The target was the DUF4878 domain-containing protein from Terrimonas ferruginea.

Target sequence: MKRKFISFLSLLLFCAACNESKKQEPGSMDNDVVSATSFIRAALKGNFDLARTYMLEDSVNNDYMDVAARSQRSADDRQGLFDASIIIHKRAEANDSTTVIVYSNSYLKQRDTLKMVKKGDKWLVDLKFLFDHDSDTSLNKFLAAIPDKD

Starting binder: MEKLRQLSPEELKEAREVLDNLDEAAAKAAPEEAAVLQELQSGKVKDPFLYVKAIMRYMQLVAEREAQQ

Backbone model:
């Protein structure tokens, strides 16, 4: 009697331990690369409303996004950008709350740079950095010193 | 690689107005300015953020021409 019930109780404890190792995946905005790729994917798909959710909220970033949303592409180009893979070439931690990511997509193959900023527990795109390389010359020089992952 | 500077809120508003009237703006533009707008008209600029960089280059060319006048 007692020996059989002890066996079942031990099995239940092992199942609980397995579940703990699977619970550690956080949401998409608490990781800088994941937030960056989510932003890029949404913009490539033309879903600029979704892309704004990964962006640092300020009036300048919103104005640049309004300009981006006016982009016109053929149906073939929309499909090519929709299907494109996102390639991360460099990731550089400038400080605890700022990273810079060099990326491209497999359709256009042109490199660009995102500045990620941490606000609270969320990593967000500071979109205006894409458009003002001169004001961040030290960050761009820091990024150039890091070799490509490929 | 071209040097870019951040646009003012007024310049960003003008950029949106130019894009909303792209054919007219291209027809009125000086030759270097028109070449940039014609790239936007042709669909050669396919990435949304490269599209923004192209209109920023246009705005910078206009500002440079006006400063020389």

All structures and binding outcomes here were computed, and none was checked by experiment.

The first design combined Q6->E and V52->I. Binder Q6 had rested on target Y64, K128 and D132, and binder V52 on Y64, V67, A68 and F131. Once both were introduced, predicted binding became far weaker. E6 kept only K128, while I52 and binder F49 both lost target F131, suggesting that the larger side chain had disturbed the hydrophobic packing.

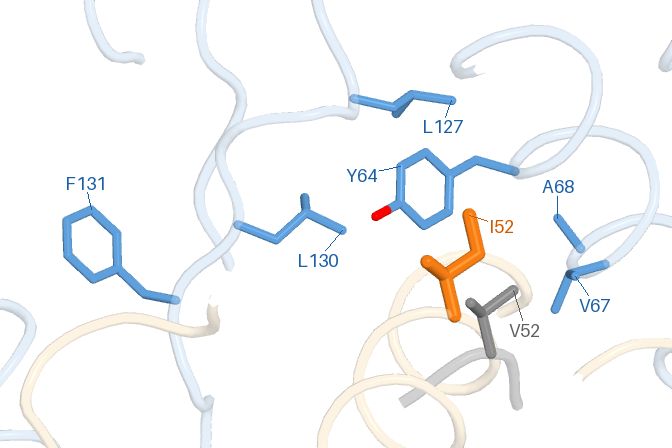
V52->I near target Y64, V67, A68 and F131, with the old side chain gray, the new one orange and target residues blue. Dashes in these pictures mark polar contacts in a single prediction; the discussion ignores those that don't recur across predictions.

Next came L12->V, at a helical position touching target D63 and Y64, and G43->N, in a loop grazing target D77. Introducing them lowered predicted binding. N43 remained peripheral, and V12 lost Y64, probably for lack of reach.

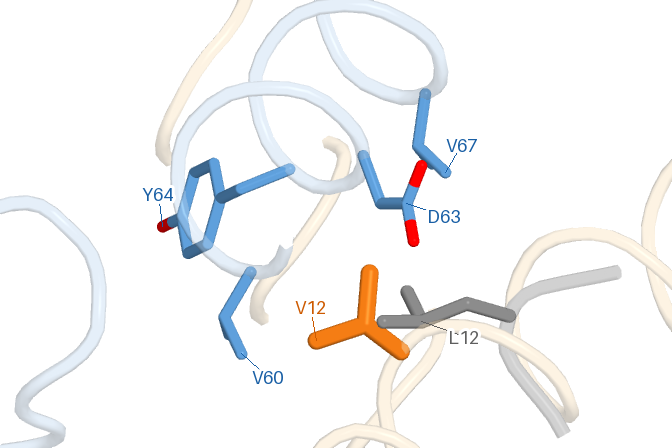
L12->V near target V60, D63, Y64 and V67.

V52->I was then paired with L50->D, whose leucine had lain against target Q110. The computed outcome was a loss of binding. D50 sat near the like charge of target D112, and binder F49 again lost target L130 and F131. That loss accompanied both isoleucine designs, hinting that I52 displaced the nearby ring.

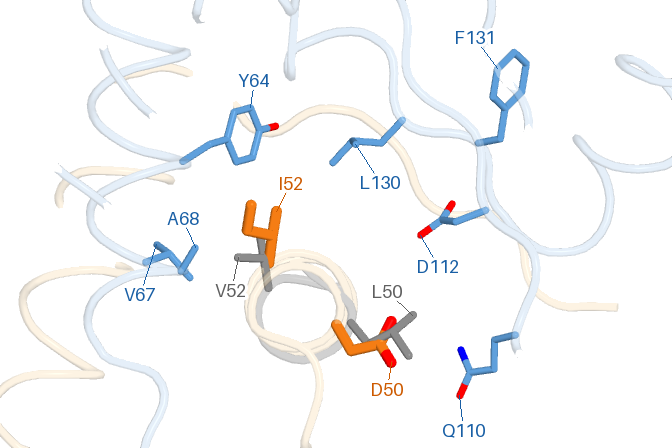
V52->I and L50->D near target Y64, V67, Q110, D112 and F131.

F49->M and L50->F changed the leucine on target Q110 and a ring nestled among target F39, A43, A68, L127, L130 and F131. Were the binder to take on both, the prediction was a large loss of binding. F50 reached Q110 and D112, but M49 kept only F39. Flexible methionine seemed a poor substitute for a broad ring in this pocket.

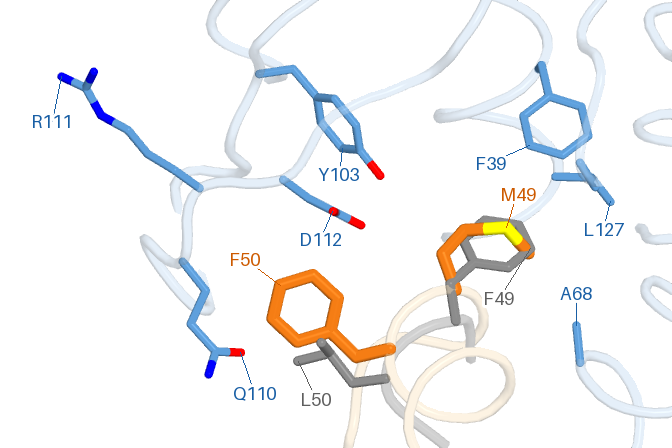
F49->M and L50->F near target F39, A68, Q110 and D112.

L7->N and F49->L altered the same ring and a loop residue whose backbone hydrogen-bonded to target Y64. With these, the binder was expected to bind far less avidly. No reliable bound arrangement emerged, so an underfilled pocket was only a plausible explanation.

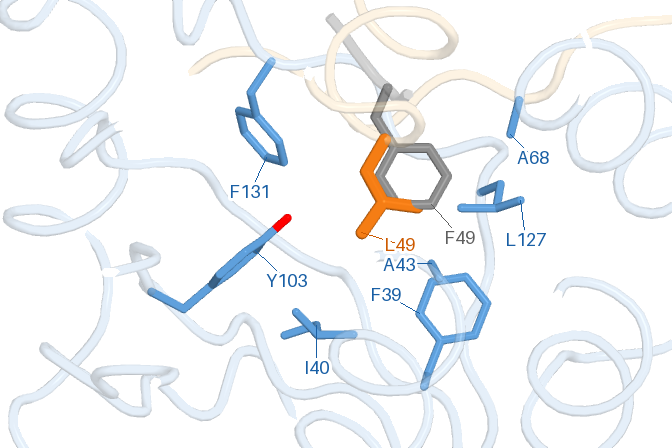
F49->L near target F39, A43, A68, L127 and F131.

L12->E and R16->L followed. Binder L12 had touched target D63 and Y64, while R16 formed a salt bridge with D63 and lay against V67 and R70. Once they were introduced, the modelled binder became much weaker. L16 packed on target D66 and V67, and E12 on V60 and D63. Removing a salt bridge while placing another acid beside D63 probably cost more than that packing returned.

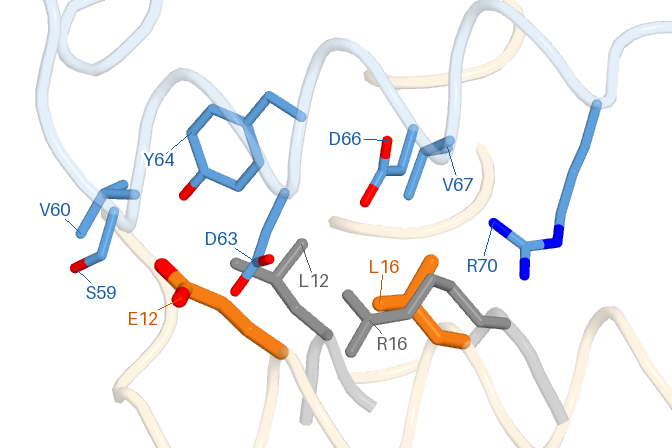
R16->L and L12->E near target V60, D63, D66 and V67.

F49->L returned with D47->N, at a loop position touching target L108. Introducing the pair sharply lowered predicted binding. The binder shifted, with N47 touching target L44 and hydrogen-bonding to Y103, while L49 held only F39 and A43. The new bond apparently could not offset the reduced pocket packing.

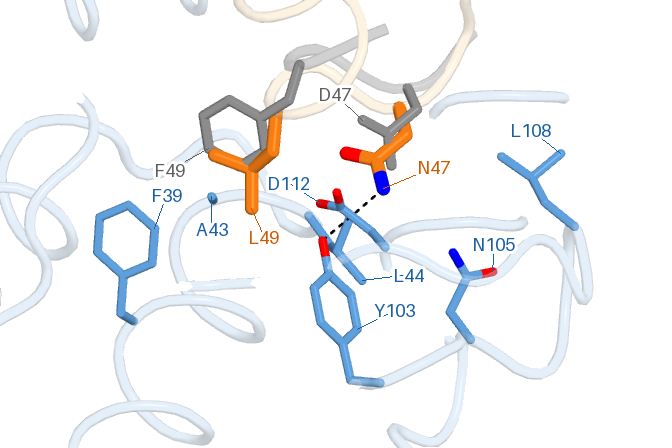
F49->L and D47->N near target F39, A43, L44 and Y103.

R16->S and K53->W replaced the binder's salt-bridge partners for target D63 and D112; the lysine had also touched L130 and F131. The predicted outcome was a large loss of binding. The model could not place the binder with confidence, perhaps because neither replacement could pair with those acids.

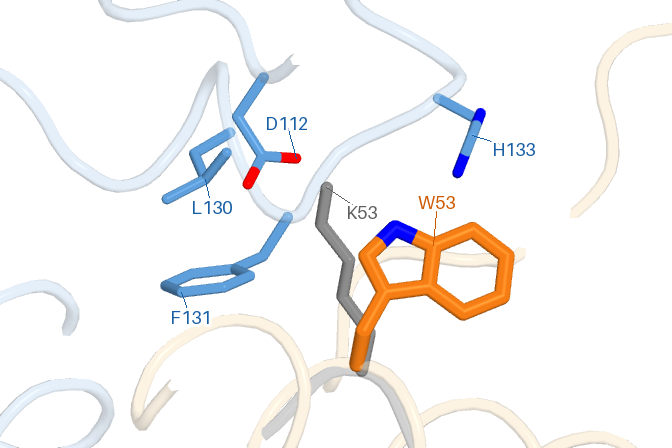
K53->W near target D112, L130, F131 and H133.

K3->Q and D47->F changed a residue skimming target D134 and the aspartate on target L108. Were the binder to adopt both, modelled binding would fall steeply. Q3 made only glancing contacts, while F47 settled on target A43, L44 and Y103. The binder shifted, as it had with N47, suggesting that aspartate helped maintain the original seating.

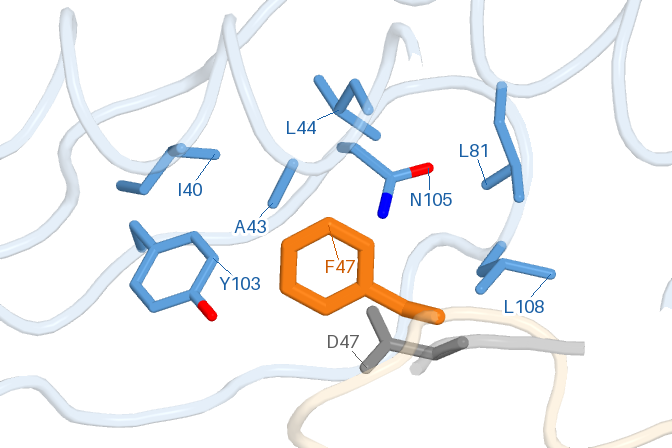
D47->F near target A43, L44, Y103 and L108.

K46->P and L50->E came next. Binder K46 had touched target L108 and formed a salt bridge with D77, and L50 had touched Q110. With both mutations, the binder was predicted to bind more avidly, and this became the running best. P46 still touched D77 and L108, and binder P48 gained target A68. Proline may have stiffened the loop enough to outweigh the lost salt bridge. E50 lay near D112 as D50 had, but its longer chain retained Q110. Neither mutation could be credited alone.

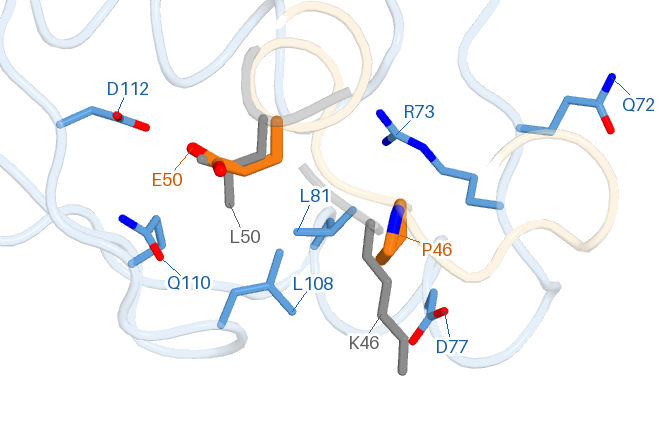
K46->P and L50->E near target D77, L108, Q110 and D112.

On that background, I55->A and M56->K changed helical residues that grazed target V67 and packed on F131, respectively. Once they were introduced, predicted binding became far weaker. No dependable complex was obtained; shrinking one hydrophobic side chain and charging the other may have spoiled the interface or the binder's own core.

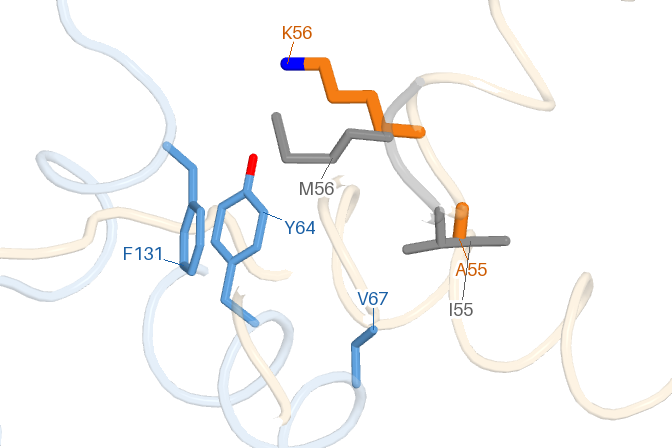
M56->K and I55->A, laid onto the running best's pose, near target Y64, V67 and F131.

L7->E and F49->L revisited the binder's backbone link to target Y64 and its pocket ring. Introducing them greatly lowered computed binding. E7 touched Y64 but approached the like charge of target D132, and L49 merely brushed the pocket, again suggesting that leucine filled it poorly.

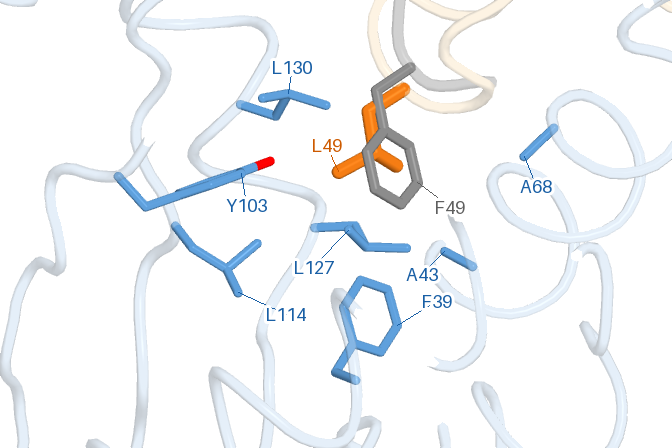
F49->L near target F39, Y103, L114, L127 and L130.

L12->F and V52->Y put rings at two binder positions that had both touched target Y64. The expected outcome was a large loss of binding. F12 lay on target D63 and V67, Y52 lost A68 and F131, and binder L7 lost its hydrogen bond to Y64. As with isoleucine, extra bulk at 52 seemed hard to accommodate.

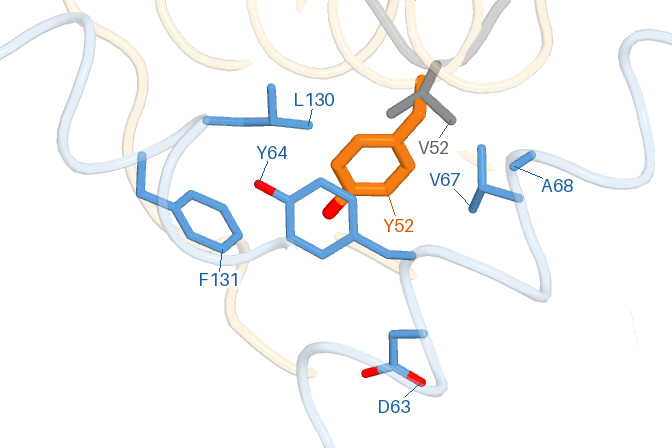
V52->Y near target Y64, V67, A68 and F131.

V45->E and P48->F changed a loop residue barely reaching target Q72 and a proline tucked against target A43, F48 and A68. Were the binder to carry both, the prediction was much poorer binding. Its placement became uncertain, possibly because phenylalanine crowded the site or because proline had helped start the helix.

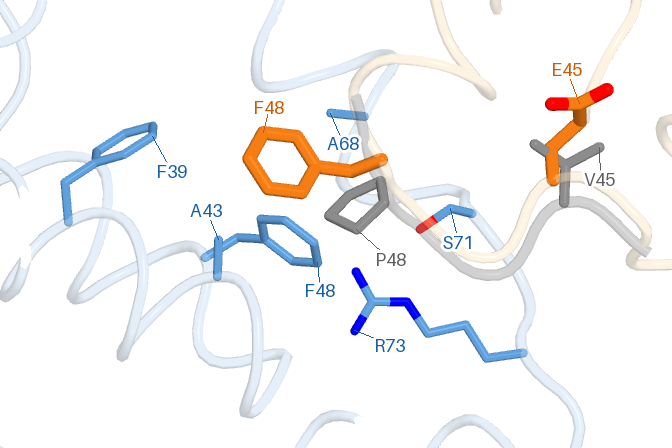
P48->F and V45->E near target A43, F48, A68 and R73.

L12->P and Y51->F replaced the leucine on target D63 and Y64 and a tyrosine that lay on target R70 and S71, hydrogen-bonding to the R70 backbone. With these, the modelled binder bound more avidly and became the running best. F51 kept the packing without the hydrogen bond, P12 touched target V60 and D63, and binder L4 gained target F129, F131 and F142. Proline, unlike the other replacements at 12, may have redirected the N-terminal segment toward those rings, though its effect was not isolated.

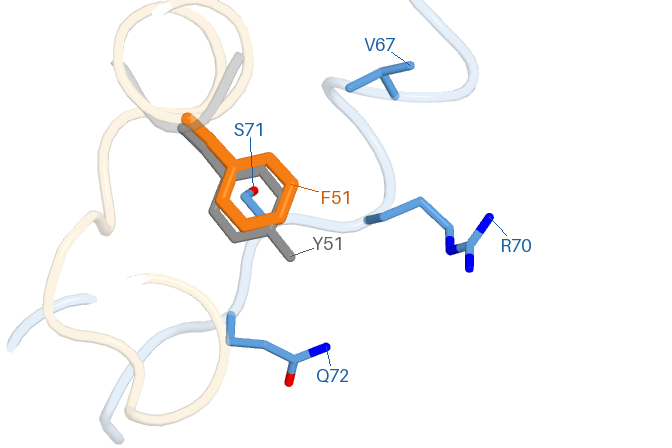
Y51->F near target V67, R70, S71 and Q72.

From there, K3->I and F49->I changed a lysine skimming target L130 and D132 and the ring that now rested on F39 and A43. Once both were introduced, predicted binding became weaker. I3 made no lasting contact, I49 moved to target L130 and F131, and binder P48 lost target A43. The ring seemed to matter for seating this helix near F39 and A43.

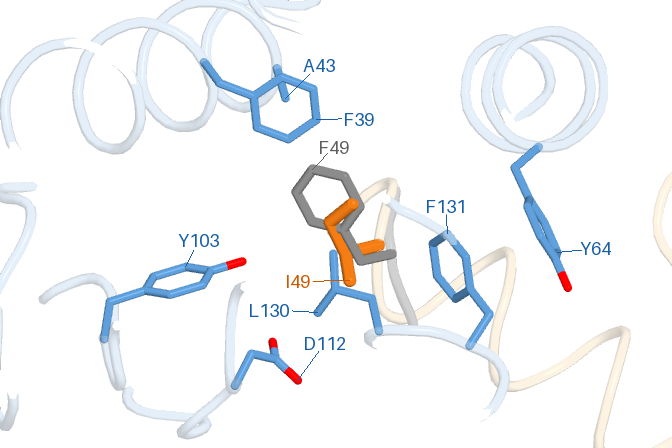
F49->I near target F39, A43, L130 and F131.

The best design overall carried L12->P, K46->P, L50->E and Y51->F. Its predicted binding was far better than the start's, with a confidently modelled interface.

Final binder: MEKLRQLSPEEPKEAREVLDNLDEAAAKAAPEEAAVLQELQSGKVPDPFEFVKAIMRYMQLVAEREAQQ

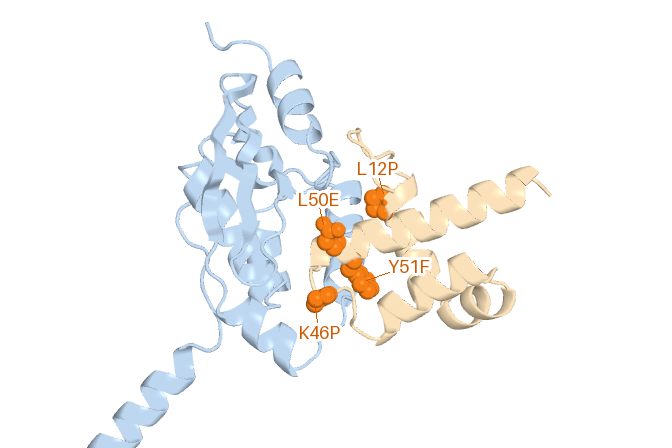
The final complex, with the target pale blue, the binder pale orange and side chains differing from the start as orange spheres.

The predictions favored a hydrophobic center: compact binder P48 against target A43, F48 and A68, aromatic F49 on F39 and A43, small V52 on Y64, V67 and A68, and a ring at 51 on R70 and S71. Around it, the best design paired binder R16 with target D63 and D66, binder D20 with target R70, and binder K53 with target D112. Its N-terminal segment laid L4 on target F129, F131 and F142, while binder R5 and L7 made backbone hydrogen bonds to target L130 and K128. Prolines at binder 12 and 46 belonged to the favored pairs, as did E50, which hydrogen-bonded to target H133 in the final model.

With the caveat that every mutation came with a partner, the predictions argued against losing the ring at binder 49, enlarging 48 or 52, replacing D47, removing the positive charges at 16 and 53, or giving up the hydrophobic side chains at 7, 55 and 56.